A binder for this site on the SCP2 domain-containing protein from Burkholderiales faces a mixed chemical surface. Hydrophobic side chains on a helix lie beside loops bearing nonpolar residues, charges and backbone groups, so the binder must cover the greasy parts without stranding polar atoms away from water.

The target sequence is: MTKIEAIKRINDRLGKPALTDKNTHFSSVVAYGTDEGWWLKIPFLTFKQDLHFVLNNEKTKSFQHLTIKGGQILSPAMKFRSTDGAADAFMTAAAPKRLIDLLQGGSKYNFTKHVVSEYRY

The starting design, a 94-residue minibinder that meets the target with its first two helices, is: NSGGLYVAKLSPAEAKELAARTNKTVKRLFDKAYDESLSDATRVRALDLFLDAFEIHEALPAGLANYAATGKPKVVFKGSLPEVIAKIKELEAQ

Here is the predicted structure of the unmutated complex.
């Protein structure tokens, strides 16, 4: 599943072009230490905009669509680990129903409430 | 989404110094936003101001490079050069 294909599939189901290349962060499962999961890099300048995450897992042939309303992650309560003007987050694929940022020194924010839908392919 | 900044009245040295000042302010406001010793209201304000400073910081080098090549900044600042400088001074005071 590619980013373009996932966006098309979500937009077709929504019946409108809500997701774009610029407002969507696509991540496939990658290795990180002894874990595997989704790494996200979210530019700070986009934090006031509505954002979409697409968390793709090629082993299960599925992806999850998350929506984040503009400003929801722009909070003193959520200090993301950051590099080069972007927030970093990592969520383990071992617990796909519990999407918590597990980066050392990261936000520890639980993104699970932002899951809108799940797609199989 | 972008508009332009016209920086014609700054020398390359002045522009480099302005970029360094903006970067210093960005770092300070970020640290302030996550300083648990400060009130929630102060931290929320610092975070909003951090984004203002960071927008200038990200756009300033690209705008200066484009100005050197074309006489016009490519990257968007909202406002005239005096307004941007005033904004940077305001952010430095926070």
């Amino acid at each position: 599943m590619t980013k373009i294909e996932a966006i098309k599939r979500i937009n077709d189901r929504l019946g409108k072009p809500a997701l774009t290349d610029k407002n969507t962060h696509f991540s496939s499962v990658v290795a990180y230490g002894t874990d595997e999961g989704w790494w996200l890099k979210i530019p700070f300048l986009t934090f006031k905009q509505d954002l979409h995450f697409v968390l793709n897992n090629e082993k299960t042939k599925s992806f999850q669509h998350l929506t984040i309303k503009g400003g929801q992650i722009l909070s003193p309560a959520m200090k993301f680990r950051s590099t080069d003007g972007a927030a970093d987050a990592f969520m383990t694929a071992a617990a796909p129903k519990r999407l918590i940022d597990l980066l050392q020194g990261g936000s520890k924010y639980n993104f699970t409430k932002h899951v809108v839908s799940e797609y199989r392919y | 989404n972008s508009g332009g900044l016209y920086v014609a009245k700054l020398s390359p040295a002045e522009a480099k110094e302005l970029a360094a000042r903006t970067n210093k302010t960005v770092k300070r406001l970020f640290d302030k936003a996550y300083d648990e010793s400060l009130s929630d209201a102060t931290r929320v304000r610092a975070l909003d101001l951090f984004l203002d400073a960071f927008e200038i910081h990200e756009a300033l080098p690209a705008g200066l490079a484009n100005y050197a090549a074309t006489g016009k900044p490519k990257v968007v600042f909202k406002g005239s050069l005096p307004e941007v400088i005033a904004k940077i001074k305001e952010l430095e005071a926070q």

All structures and binding changes described here are predictions from a computational model, not experimental observations. Each design makes one substitution in the running best binder, initially the starting design.

## Design 1: p.Phe54Arg

Phe54, on binder helix 2, rests against target Leu45 and Gly85. With p.Phe54Arg in place, the binder is predicted to fall far short of the running best. No reliable pose emerges, but a charged guanidinium group probably suits this nonpolar patch poorly.

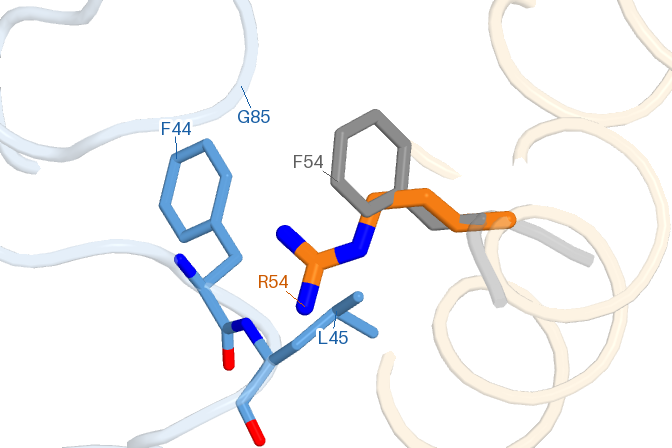
The p.Phe54Arg variant is laid onto the earlier design's pose, with the old side chain gray, the new one orange, and target Phe44, Leu45 and Gly85 blue. Each close-up shows one of several predicted models, with close polar atoms joined by dashes; the text follows the consensus of the predictions, so the two can differ.

## Design 2: p.Tyr34Phe

Tyr34, on binder helix 1, contacts target Pro76 and Lys79. Where p.Tyr34Phe is made, predicted affinity drops. The binder's placement becomes uncertain; since only the hydroxyl is removed, a polar role for that group seems likely.

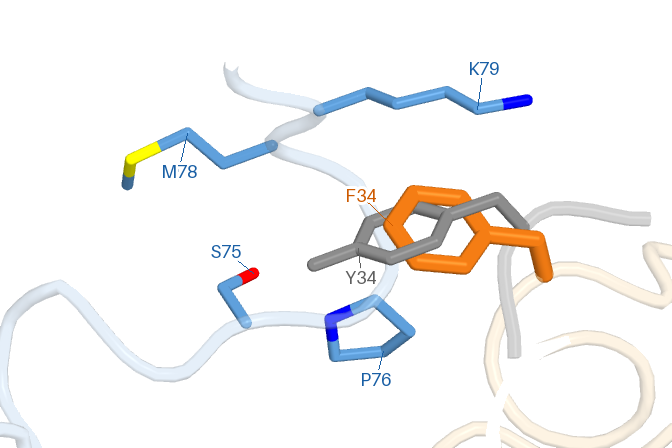
Substitution p.Tyr34Phe is shown with target Ser75, Pro76, Met78 and Lys79.

## Design 3: p.Ala33Ile

The binder's neighbouring Ala33 only grazes target Pro76. In our computational screen, p.Ala33Ile is predicted to weaken binding greatly. The model settles on no clear arrangement, and the branched side chain may crowd the binder's own helices.

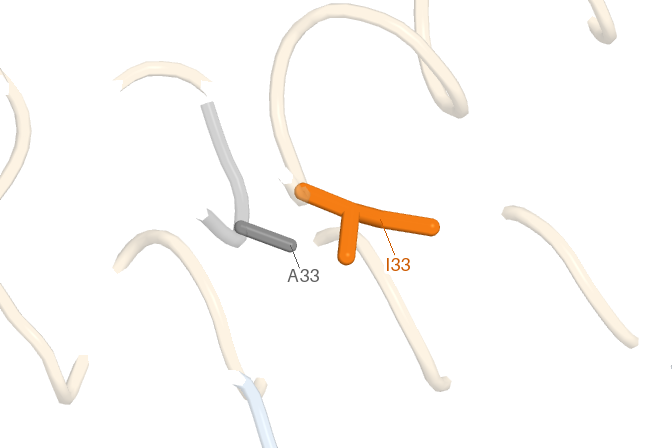
Substitution p.Ala33Ile is shown with no target residue near enough to draw.

## Design 4: p.Phe54Leu

Leucine replaces the binder's Phe54, whose ring lies on target Leu45 and Gly85. As a result of p.Phe54Leu, much predicted affinity is gained, and this becomes the running best. Leu54 keeps both contacts and adds target Phe44, suggesting that a smaller, more flexible hydrophobe fits here better than a flat ring.

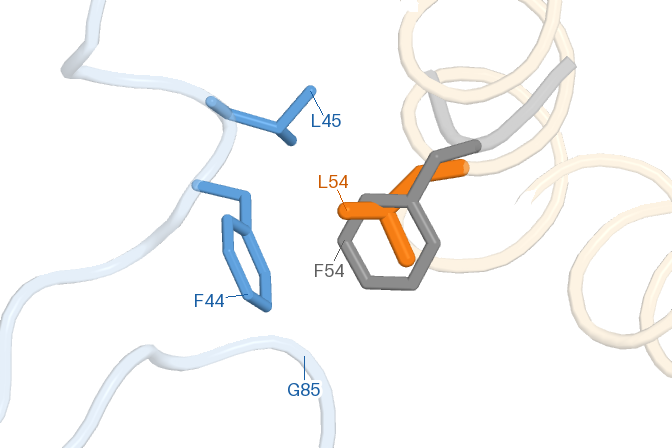
Substitution p.Phe54Leu is shown with target Phe44, Leu45 and Gly85.

## Design 5: p.Phe30Leu

In the running best, Phe30 of helix 1 leans on target Phe44. With p.Phe30Leu in place, the binder is predicted to roughly match the running best, so Phe30 stays. Leu30 still reaches Phe44, while binder Leu54 loses that contact and binder Tyr34 gains a hydrogen bond to the backbone of target Phe80. These shifts may offset each other.

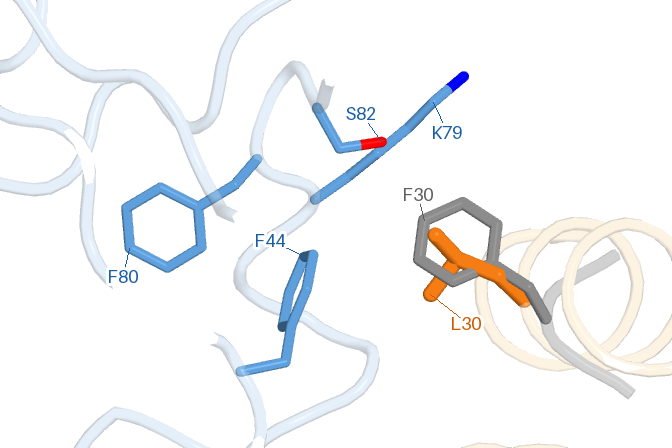
Substitution p.Phe30Leu is shown with target Phe44, Lys79, Phe80 and Ser82.

## Design 6: p.Leu47Thr

Leu47, on binder helix 2, sits against the target loop at Leu74, Ser75 and Pro76. Where p.Leu47Thr is made, modelled affinity falls steeply. No dependable pose results; threonine is probably too short and polar to cover this stretch.

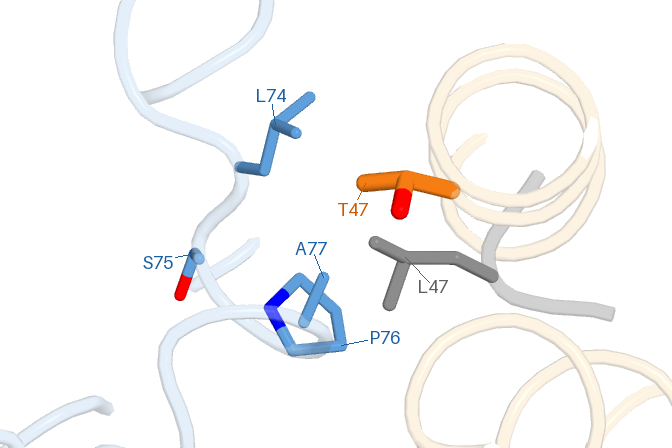
Substitution p.Leu47Thr is shown with target Leu74, Ser75, Pro76 and Ala77.

## Design 7: p.Phe50Ile

Phe50, on binder helix 2, meets target Phe44. Our screen predicts that p.Phe50Ile weakens binding severely. The complex cannot be modelled with confidence, but isoleucine plausibly lacks the reach and broad face that one aromatic ring offers another.

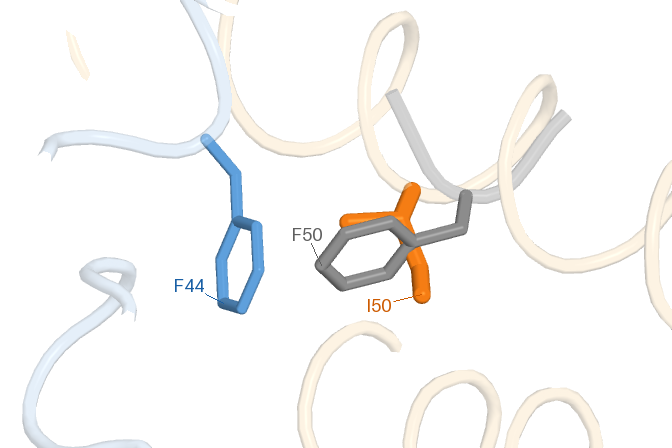
Substitution p.Phe50Ile is shown with target Phe44.

## Design 8: p.Asp40Trp

Asp40, on binder helix 2, has no consistent contact with the target. As a result of p.Asp40Trp, predicted affinity is gained, and Trp40 joins Leu54 in the running best. The indole lies against target Pro76 and Ala77, and binder Tyr34 gains a hydrogen bond to the backbone of target Ser75. Covering more of the loop's nonpolar surface likely accounts for the benefit.

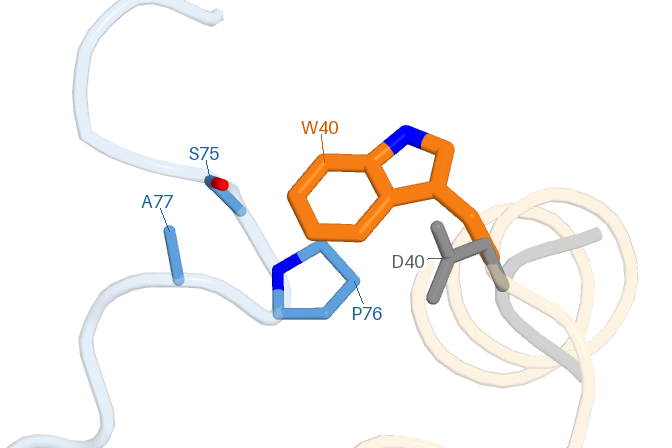
Substitution p.Asp40Trp is shown with target Ser75, Pro76 and Ala77.

## Design 9: p.Leu47Val

Valine replaces binder Leu47, which spans target Leu74, Ser75 and Pro76. With p.Leu47Val in place, the binder is expected to underperform the running best by a wide margin. Val47 retains Leu74 and Pro76 but misses Ser75, and binder Tyr34 loses its hydrogen bond there. Hydrophobicity without leucine's length appears insufficient.

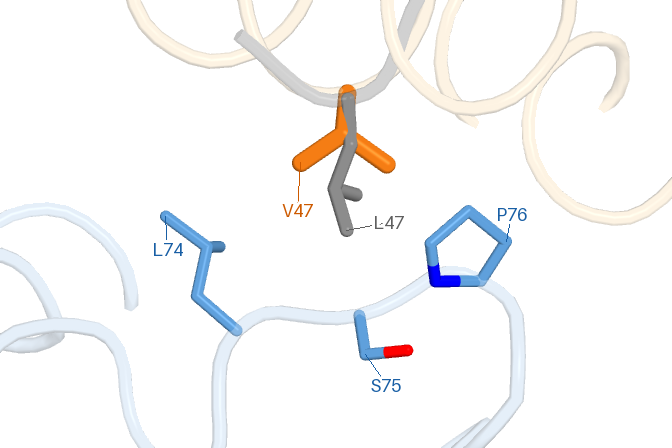
Substitution p.Leu47Val is shown with target Leu74, Ser75 and Pro76.

## Design 10: p.Leu47Tyr

Tyrosine now takes the place of binder Leu47 against the same loop. Where p.Leu47Tyr is made, computed affinity drops sharply. Tyr47 keeps the loop contacts, but binder Phe30 and Leu51 lose target Phe44, and binder Asp48 loses its salt bridge to target Lys48. The larger ring may wedge the neighbouring surfaces apart.

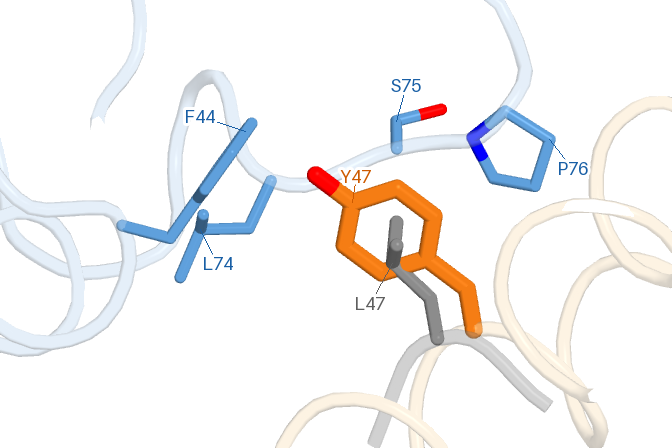
Substitution p.Leu47Tyr is shown with target Phe44, Leu74, Ser75 and Pro76.

## Design 11: p.Leu54Val

Binder Leu54 touches target Phe44, Leu45 and Gly85. In our screen, p.Leu54Val is predicted to weaken binding. Val54 holds only Leu45, presumably because it is too short to span the patch.

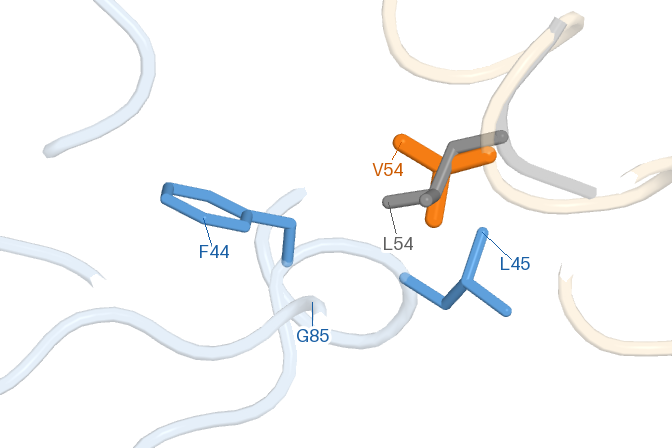
Substitution p.Leu54Val is shown with target Phe44, Leu45 and Gly85.

## Design 12: p.Leu47Gly

Glycine replaces binder Leu47 opposite target Leu74, Ser75 and Pro76. As a result of p.Leu47Gly, much of the predicted affinity is lost. No trustworthy pose remains; glycine offers the loop no side chain and may also loosen helix 2.

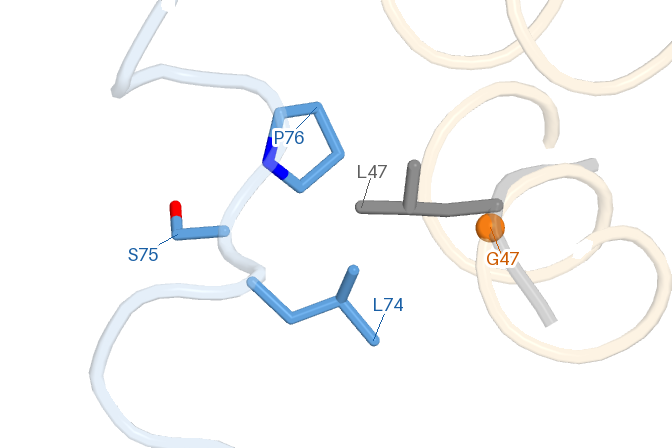
Substitution p.Leu47Gly is shown with target Leu74, Ser75 and Pro76.

## Design 13: p.Pro61Lys

Pro61, late in binder helix 2, makes no lasting target contact. With p.Pro61Lys in place, the binder is predicted to outperform the running best, and Lys61 is carried forward. It only brushes target Asp84, too little to explain the gain. Longer-range charge attraction or relief of proline's backbone constraint could contribute.

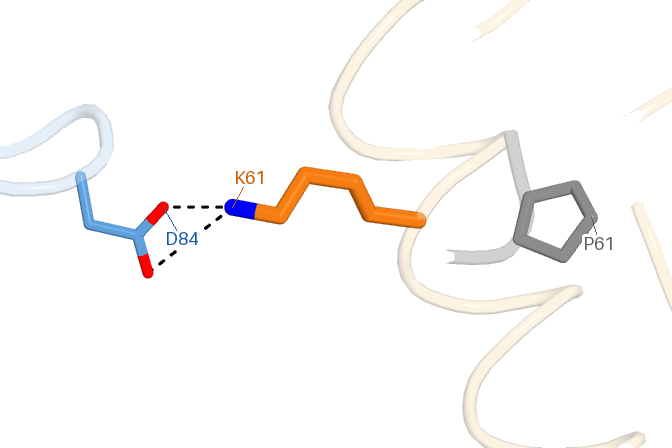
Substitution p.Pro61Lys is shown with target Asp84.

## Design 14: p.Leu51Asp

Leu51, on binder helix 2, nestles among target Phe44, Lys48 and Leu74. Where p.Leu51Asp is made, predicted affinity plunges. The binder cannot be placed reliably; burying a carboxylate here probably costs more than the nearby lysine can repay.

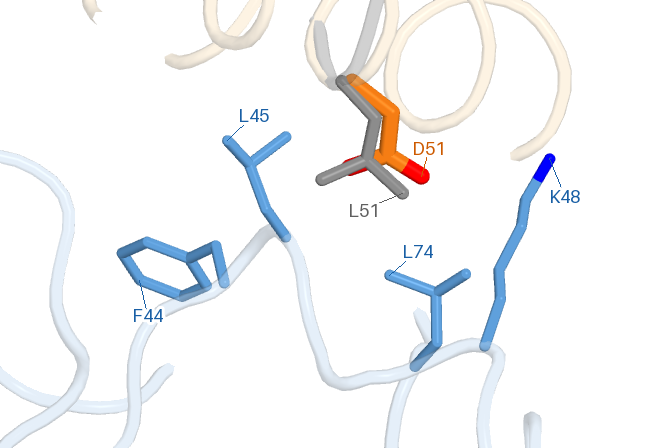
The p.Leu51Asp variant is laid onto the earlier design's pose, with target Phe44, Leu45, Lys48 and Leu74.

## Design 15: p.Lys61Arg

Binder Lys61 lies just within reach of target Asp84. Our screen predicts that p.Lys61Arg leaves binding essentially unchanged, so lysine stays. Arg61 makes the same marginal contact, suggesting that either positive side chain serves.

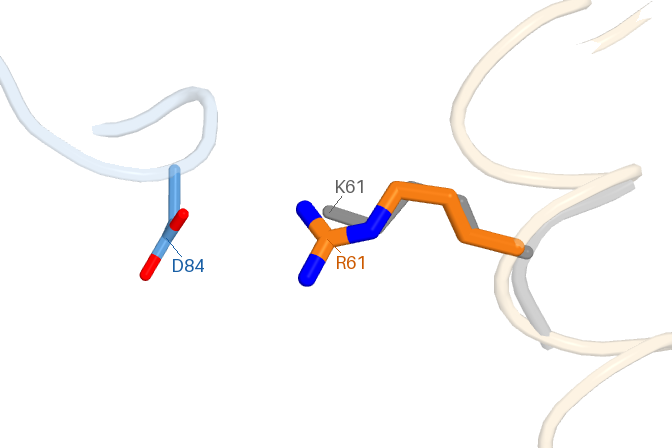
Substitution p.Lys61Arg is shown with target Asp84.

## Design 16: p.Asp48Leu

Asp48, on binder helix 2, forms a salt bridge with target Lys48. As a result of p.Asp48Leu, predicted affinity is neither appreciably gained nor lost, and Asp48 is retained. Leu48 merely skims target Lys48 and Leu74. The bridge may contribute little, as is common when water competes for both charges.

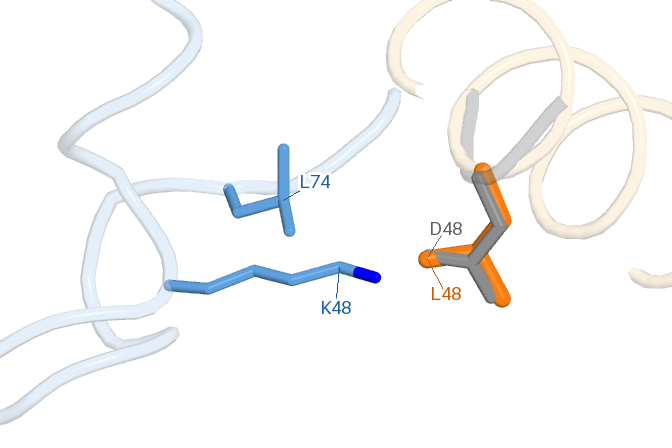
Substitution p.Asp48Leu is shown with target Lys48 and Leu74.

## Design 17: p.Glu58Ser

Glu58, on binder helix 2, lies against target Leu45. With p.Glu58Ser in place, the modelled binder is about level with the running best, which keeps Glu58. Ser58 scarcely reaches Leu45, so this contact seems dispensable.

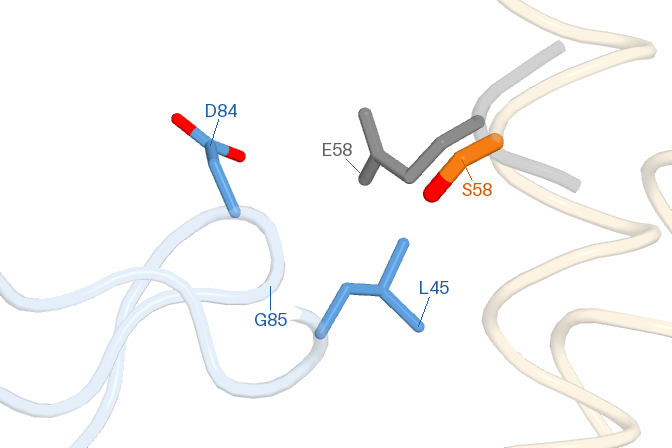
Substitution p.Glu58Ser is shown with target Leu45, Asp84 and Gly85.

## Design 18: p.Leu54Asn

Asparagine replaces binder Leu54 over target Phe44, Leu45 and Gly85. Where p.Leu54Asn is made, computed affinity declines. Asn54 makes only glancing contact with these residues, and binder Phe30 loses Phe44. The amide resembles leucine in shape, so its polarity is the likely liability.

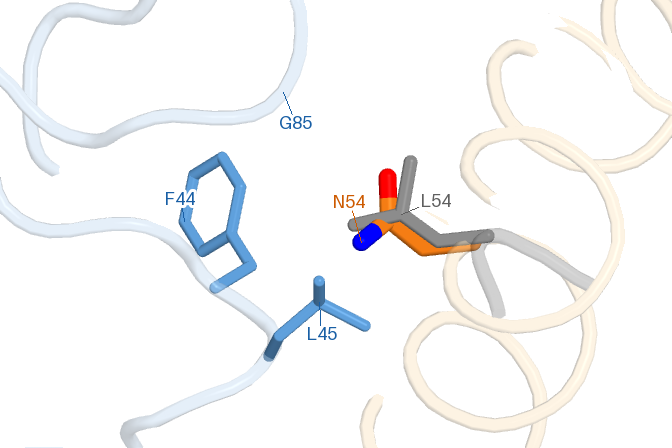
Substitution p.Leu54Asn is shown with target Phe44, Leu45 and Gly85.

## What the target asks of a binder

The best design overall combines p.Phe54Leu, p.Asp40Trp and p.Pro61Lys. Its interface is modelled confidently, and it is predicted to bind far better than the starting design.

Its sequence is: NSGGLYVAKLSPAEAKELAARTNKTVKRLFDKAYDESLSWATRVRALDLFLDALEIHEALKAGLANYAATGKPKVVFKGSLPEVIAKIKELEAQ

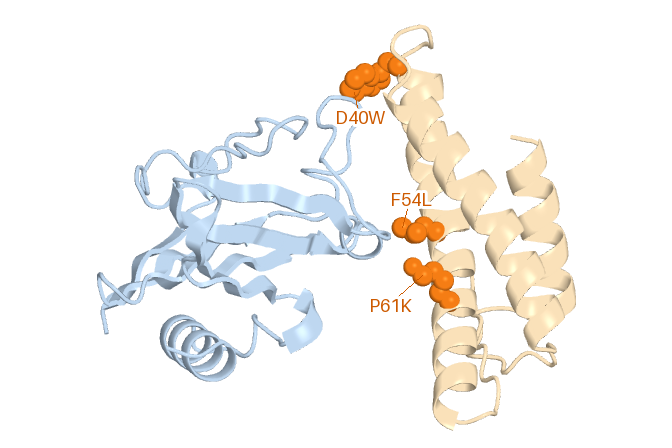
The whole final complex is shown with the target pale blue, the binder pale orange, and the side chains that differ from the start as orange spheres.

The predictions favor a closely fitted hydrophobic face on binder helix 2, built from Leu47, Phe50, Leu51 and Leu54. Against the target loop from Leu74 to Pro76, leucine at 47 is strongly preferred to every smaller, more polar or bulkier residue tried. Around target Phe44 and Leu45, the model favors phenylalanine over isoleucine at 50, leucine over aspartate at 51, and leucine at 54 over aromatic, shorter or polar alternatives.

Beside this core, the predictions favor binder Trp40 over target Pro76 and Ala77, a small residue at 33, and Tyr34, which in the final model hydrogen-bonds to the backbone of target Ser75 and Met78. Lysine or arginine suits binder position 61, while 30, 48 and 58 each tolerate the one replacement tried. What they disfavor most is charge within the hydrophobic face, a change of size at 47, loss of the ring at 50, and added bulk at 33.